The target is a bacterial mRNA interferase toxin of the RelE/StbE family, from a type II toxin-antitoxin system: MKPKAITFDSVFEKHWHKYLKGLTGKQKEHLRERLAIFKEDAFDKRLKTHRLKGNLKEYYAFSISYSDRIVFKIIEEEVVYFVEIGDHDVCY

The starting design is a minibinder of 83 residues: MSNPLIVRSAGSGGRPSAAAMTFLIILHGGNPKALAEYAREQGISREDLERIARQYAEQNDDPEDVEEFRRFLAEVAEELERQ

Folding the sequences together gives this model.
């Protein structure tokens, strides 16, 4: 699935800002590569995109680094809604 | 023209926040020409880019990062004004 739009929740925007402040330039380059893959196919195998379990089963997560992921859900017409970013403890 | 992925904030009037802009910069590989094409398509003006740069400076205490961001958006604005 190739996303047509990404919408940020206001809480996601705050977490995104904080997350970026903690990255080196090299880590930002790696993030760029992951987002570029997502832009072409949200379910590309390299992203390890998977549906969450239990109460979170409407959500997916994809890997943006060894330890970190973005949590999203798909709303109508291939619009993706980003809700969280962080490590396992933050996202699950 | 060649980049259909739209990035926006929930509840915004289509104007990107500093957060949306940093995301777009990452997506477009830090390429001012690509960002200018996006800005042109979305009706984002030089005034919008200057406002975004000031918003980023208010949120960020790293002067090197703030200056780099400002310079990049100035380059985007120059590309935006070219044919």

The site has two adjoining parts. One is an exposed strand near the target's N-terminus, running from K4 to F8. The binder lays its own first strand alongside it, with residues 6, 8 and 10 making backbone hydrogen bonds to the target's backbone. The other is a helical surface where the target's W16, L20, L31 and L35 form a hydrophobic patch among polar residues such as E13, H17 and K39. The binder's first helix lies across this surface, presenting A19, T22, F23, I26 and L27.

Every structure and outcome here is a computed prediction, and none is a laboratory measurement. Each round makes one swap in the binder and compares the result with the best design so far.

Round 1 tries Q59V in the binder's third helix, and the swap is predicted to be advantageous. The glutamine makes a backbone-mediated hydrogen bond with the target's H17, whereas the valine only grazes that residue. Elsewhere, the binder's A19 gains a contact with the target's F8. A compact side chain at 59 may let the first helix settle more closely, though the contacts at 59 alone do not explain the gain. V59 is carried forward.

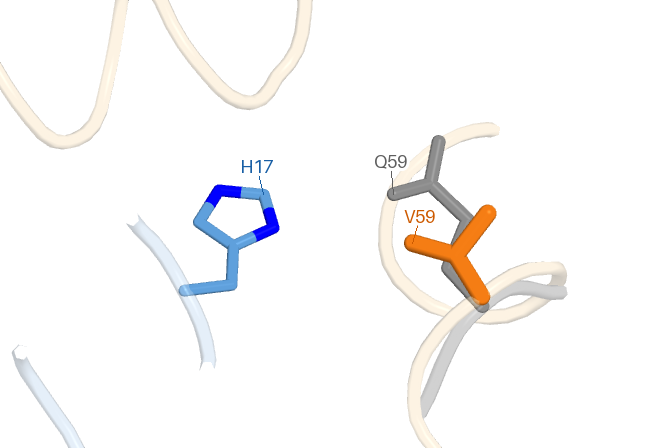
Q59V beside the target's H17, with the old binder laid onto the new pose, the old side chain in gray, the new one in orange and the target residue in blue. Dashes in these pictures mark polar contacts in a single prediction; the discussion ignores those that don't recur across predictions.

In round 2, A20Y in the first helix is predicted to bind worse. The tyrosine rests against the target's F8, which alanine hardly reaches, and the binder's T22 picks up the target's L20. However, the binder's A19 loses its own contact with F8, and its R8 lets go of the target's T7. The large ring seems to win its contact by displacing others, so A20 stays.

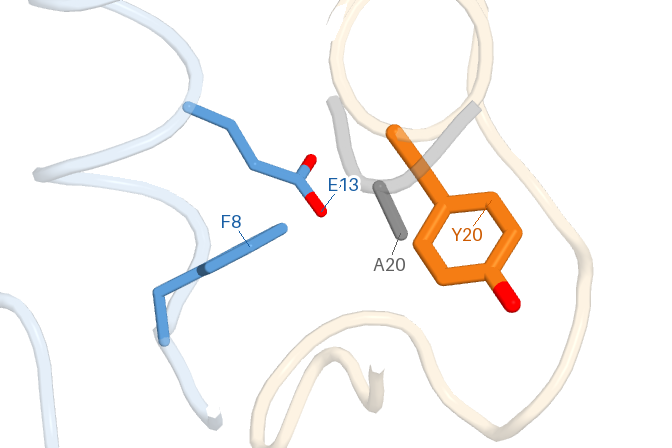
A20Y with the target's F8 and E13.

Round 3 puts L27Y farther along the same helix, where it is predicted to be very damaging. Both side chains lie against the target's L35 and K39, so little appears to change locally. Farther off, the binder's A19 separates from the target's F8, and its R8 trades side-chain contacts with the target's T7 for a hydrogen bond involving the backbone. Fitting a broad, rigid ring here may shift the whole binder.

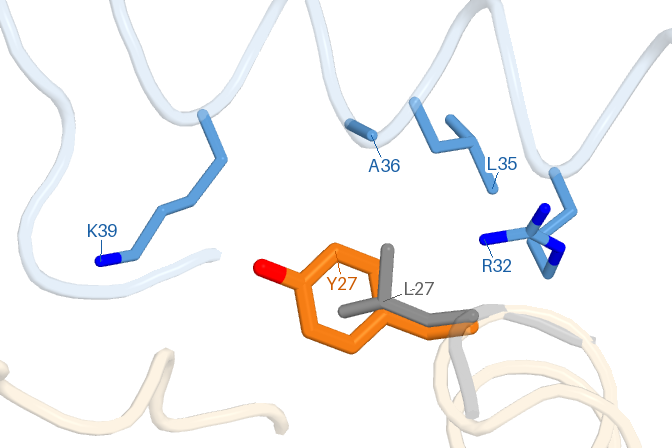
L27Y among the target's R32, L35, A36 and K39.

Round 4 moves to the binder's strand with R8I, which is predicted to bind far worse. Arginine pairs its backbone with the target's I6 and F8, while also touching and hydrogen bonding to T7. Isoleucine keeps the pairing with I6 and has a backbone-mediated bond to T7, but the pairing with F8 is gone. So is the bond from the binder's S17 to the target's E13. Isoleucine generally suits strands, yet that preference apparently cannot replace what arginine does here.

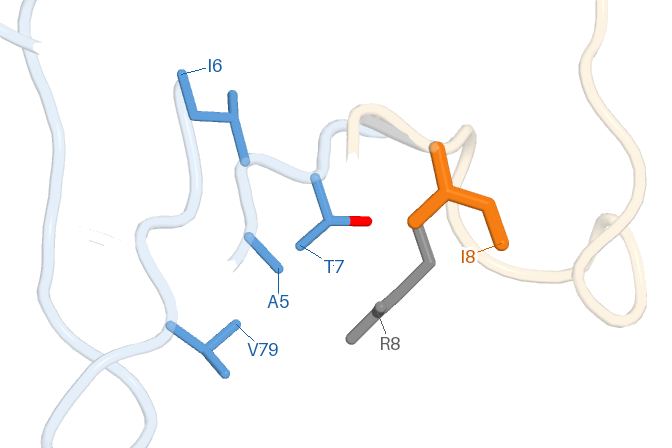
R8I next to the target's A5, I6, T7 and V79.

The swap in round 5 is A10P, in the loop just past the strand, and it is predicted to be damaging. Alanine makes a backbone hydrogen bond with the target's F8 and touches Y81. Proline keeps only a faint contact with F8, and the binder's R8 also loses its bond to the target's T7. Proline has no amide hydrogen to donate and restricts the backbone's shape, either of which could fray this end of the pairing.

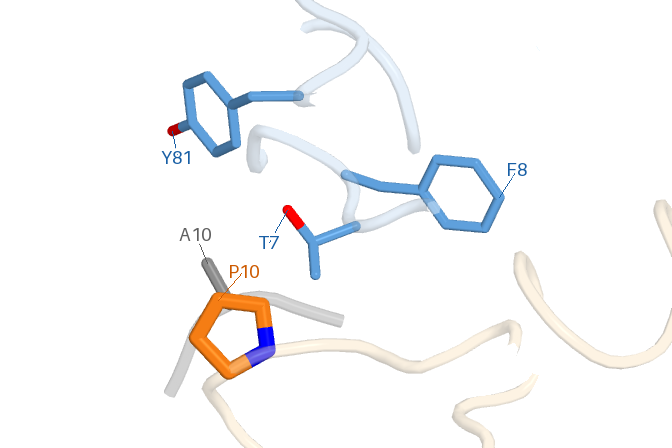
A10P near the target's T7, F8 and Y81.

With L5I, in the loop leading into the strand, round 6 gives a design predicted to bind worse. Leucine nestles among the target's P3, K4, A5, I6 and K39, while isoleucine no longer reaches K4 or A5. The two side chains are equal in size and similarly greasy, so shape is the likely cause: isoleucine branches closer to the backbone and covers this surface differently.

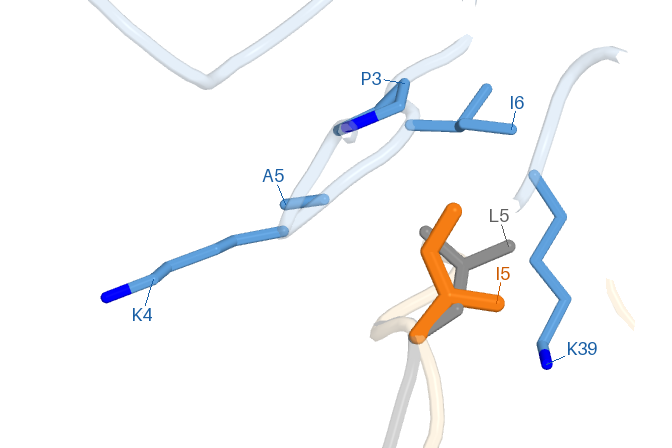
L5I with the target's P3, K4, A5, I6 and K39.

Round 7 makes I6V in the binder's strand, and this design is predicted to bind better. Valine has the same backbone hydrogen bonds to the target's K4 and I6 and the same contact with A5, so the contacts offer no explanation. One possibility is that valine keeps the branching that favors a strand while shedding a carbon the site has no use for. The best design so far now carries I6V/Q59V.

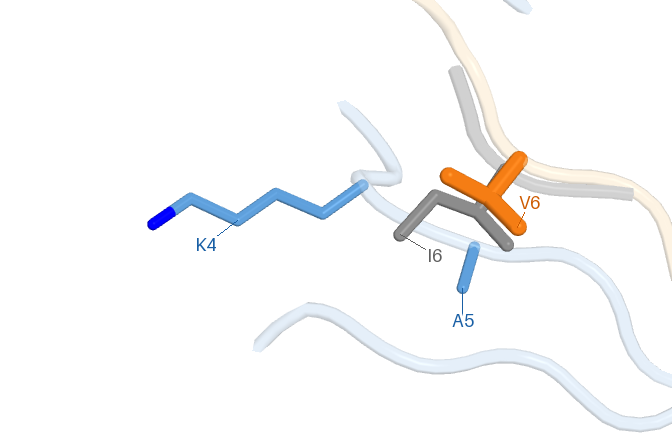
I6V opposite the target's K4 and A5.

In round 8, A19Y in the first helix is predicted to be damaging. Alanine sits close against the target's F8, E13 and H17, and its backbone hydrogen bonds to W16. Tyrosine keeps E13 and H17 and reaches K14, but gives up F8 and W16. The losses spread to the binder's L27, V59 and D61, which part from the target's K39, H17 and K21 respectively, the last of these a salt bridge. A small residue at 19 probably allows the two proteins to approach closely.

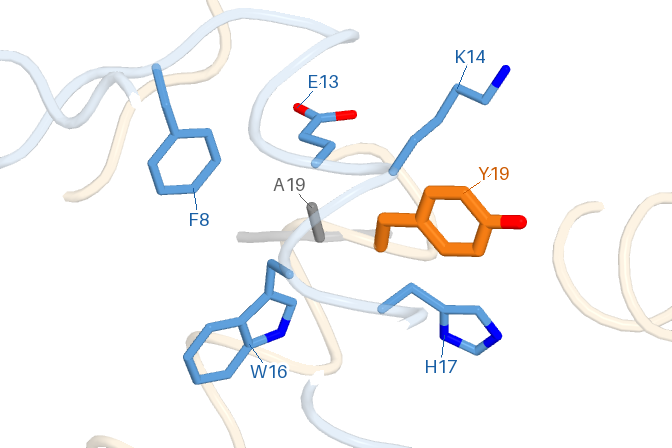
A19Y among the target's F8, E13, K14, W16 and H17.

Round 9 tries L27R, and binding is predicted to be far worse. Leucine lies against the target's L35 and K39, but with arginine the binder has no reliable placement, so there are no new contacts to read. A plausible cause is that the swap puts a positive charge beside both a hydrophobic leucine and a positively charged lysine.

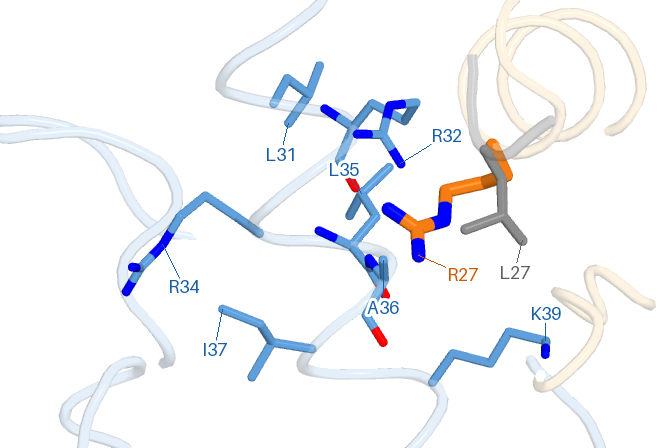
L27R laid onto the earlier design's pose, near target residues including R32, L35, A36 and K39.

V6M, in round 10, is predicted to bind worse. Methionine preserves the backbone bonds to the target's K4 and I6 and the contact with A5, and the binder's L27 even gains a contact with the target's A36. Nothing in those contacts accounts for the drop. A flexible, unbranched side chain may simply hold the strand in shape less well than valine does.

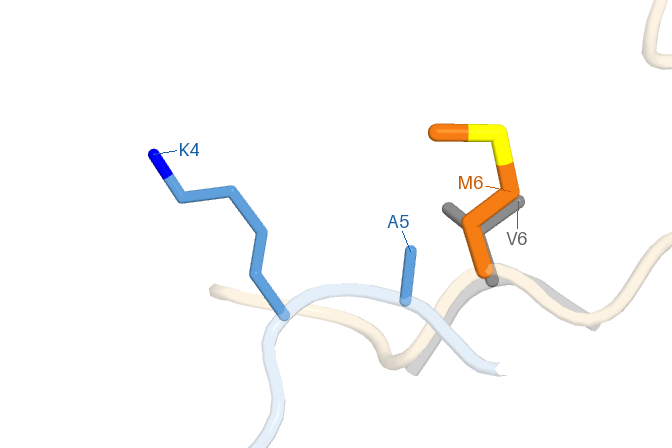
V6M beside the target's K4 and A5.

Round 11 stays at that position with V6P, a swap predicted to be severely damaging. Proline still touches the target's A5 and pairs with its I6, but the backbone bond to K4 disappears, as expected for a residue without an amide hydrogen. The helical contacts rearrange too. The target's H17 meets the binder's T22 in place of A19 and V59, the binder's I26 reaches the target's K28, and the salt bridge to the target's K21 breaks. A defect in the strand seems to carry across the interface, and V6 stays.

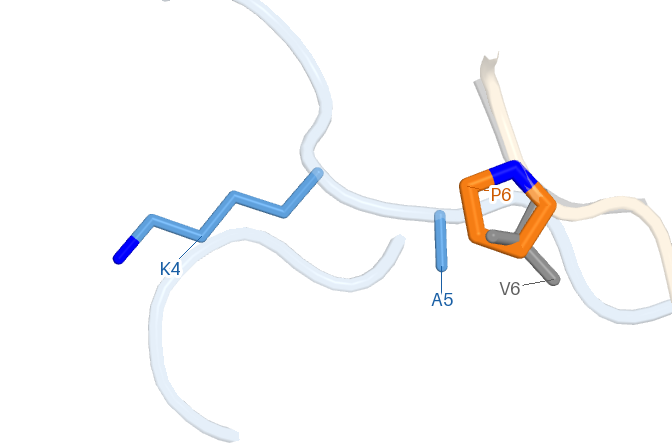
V6P with the target's K4 and A5.

In round 12, the binder with R8S is predicted to bind worse. Serine maintains the backbone pairing with the target's I6 and F8 but lacks arginine's hydrogen bond to T7, which suggests that the side-chain bond has value of its own. The intact pairing may be why serine costs less than isoleucine does.

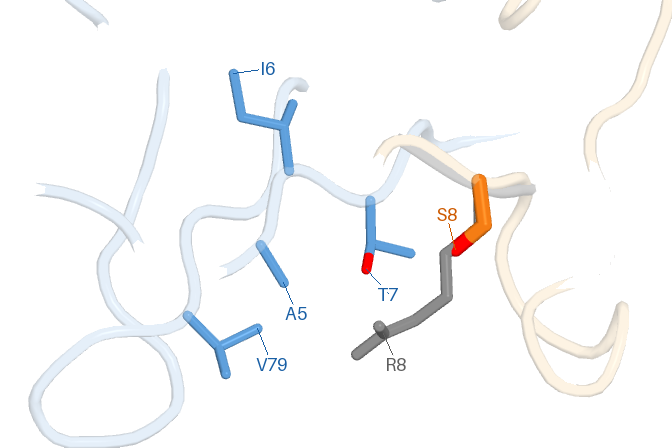
R8S alongside the target's A5, I6, T7 and V79.

Round 13 introduces A18L near the start of the first helix, and it is predicted to be damaging. Alanine only brushes the target's H17, and leucine finds no lasting contact at all. Meanwhile, the binder's A19 loses its hold on the target's W16 and H17, and its I26 leaves W16 and gains the target's K28. Even a residue at the margin can apparently alter how its helix sits.

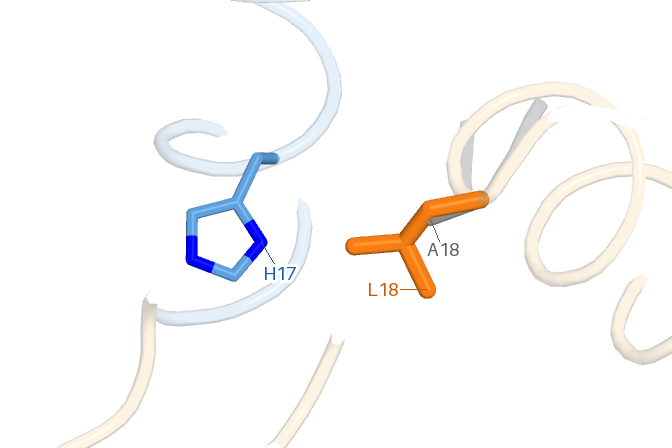
A18L near the target's H17.

Round 14 makes V7M in the binder's strand, with far worse binding predicted. Valine contacts the target's F8, and methionine reaches both F8 and I6. That local gain comes with distant losses: the binder's A19 and V59 leave the target's H17, and its D61 no longer pairs with the target's K21. The longer side chain may act as a wedge, tilting the helices away from their partners.

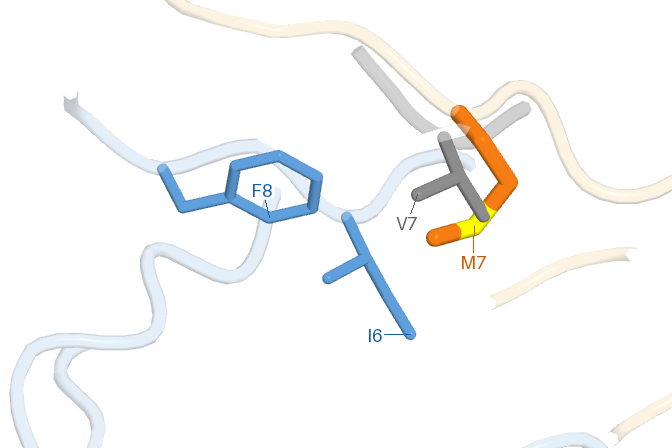
V7M against the target's I6 and F8.

R8K, the swap in round 15, is predicted to be highly damaging. Like isoleucine, lysine keeps the pairing with the target's I6, loses it with F8, and bonds to T7 only by way of the backbone. The binder's A10 and T22 gain hydrogen bonds to the target's T7 and H17, but its S17 loses the target's E13, and its A19 loses W16 and H17. Positive charge alone is evidently not enough. Arginine's flat guanidinium group may offer a bonding geometry that lysine cannot copy.

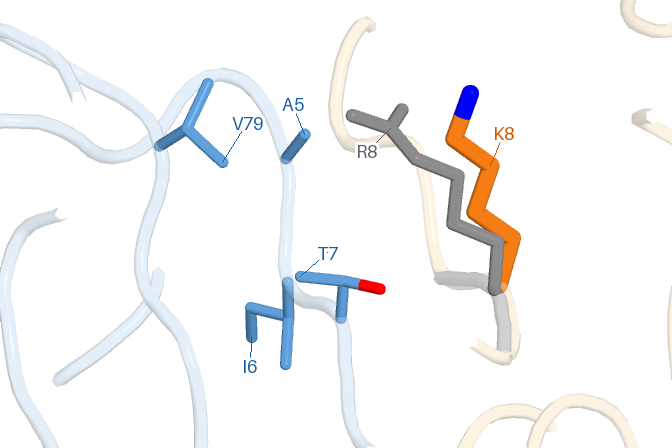
R8K with the target's A5, I6, T7 and V79.

Round 16 tries F23M in the middle of the first helix, and it is predicted to be tolerated, leaving the design about level. Phenylalanine sits among the target's I6, F8, W16, L35 and F82, and methionine reaches all but L35. The binder's R8 and A10 gain backbone-mediated bonds to the target's T7, while its R8 and A19 lose their links to the target's F8. A large, flexible hydrophobic side chain seems able to stand in for the ring. With no gain from the swap, F23 stays.

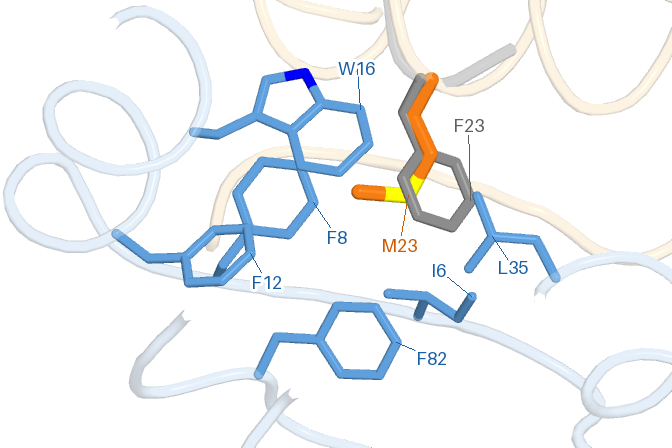
F23M surrounded by the target's I6, F8, F12, W16, L35 and F82.

In round 17, L27P is predicted to bind far worse. Where leucine sits against the target's L35 and K39, the proline variant yields no trustworthy arrangement of the complex. Proline tends to break helices, so it may distort the binder's first helix as well as remove a useful hydrophobic contact.

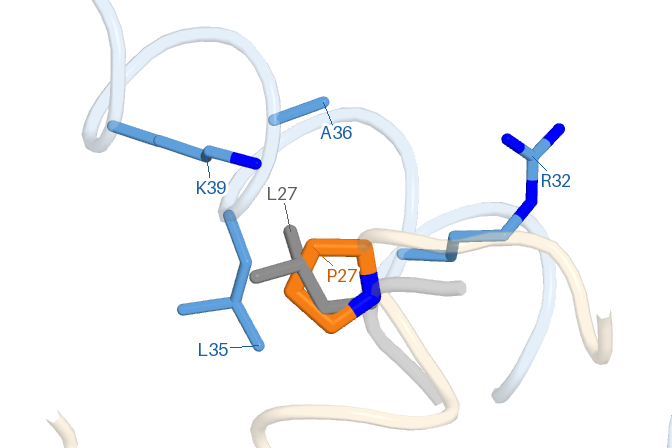
L27P with the target's R32, L35, A36 and K39.

The best design overall carries I6V/Q59V and is predicted to bind far better than the start: MSNPLVVRSAGSGGRPSAAAMTFLIILHGGNPKALAEYAREQGISREDLERIARQYAEVNDDPEDVEEFRRFLAEVAEELERQ

Its interface is modelled with confidence. The strand pairing and the first helix's hydrophobic face remain in place, while the binder's Y56 and V59 now rest against the target's H17 and its D61 forms a salt bridge with the target's K21.

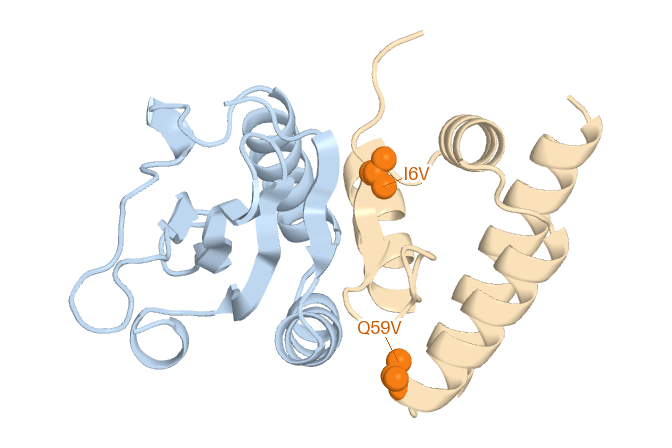
The whole final complex, with the target in pale blue, the binder in pale orange and the side chains changed by I6V/Q59V as orange spheres.

For this target, the predictions favor a binder that pairs an unbroken strand with the target's K4, I6 and F8. On the binder, that means leucine at 5, compact valines at 6 and 7, arginine at 8 to bond with the target's T7, and alanine at 10 to continue the pairing. The first helix does best with small residues at 18, 19 and 20, a large hydrophobic one at 23, where phenylalanine and methionine both serve, and leucine at 27. The binder's T22 and I26 also meet the target's W16, although neither is varied. Near the target's H17, valine is favored over glutamine at binder position 59.

The predictions argue against proline at binder positions 6, 10 or 27, methionine in place of either strand valine, extra bulk at 18 to 20, and tyrosine or arginine at 27. Even conservative swaps such as L5I and R8K fare poorly. A larger side chain that gains a local contact often loses others farther away, so the favored binder is one whose strand and helices can all sit against the target at once.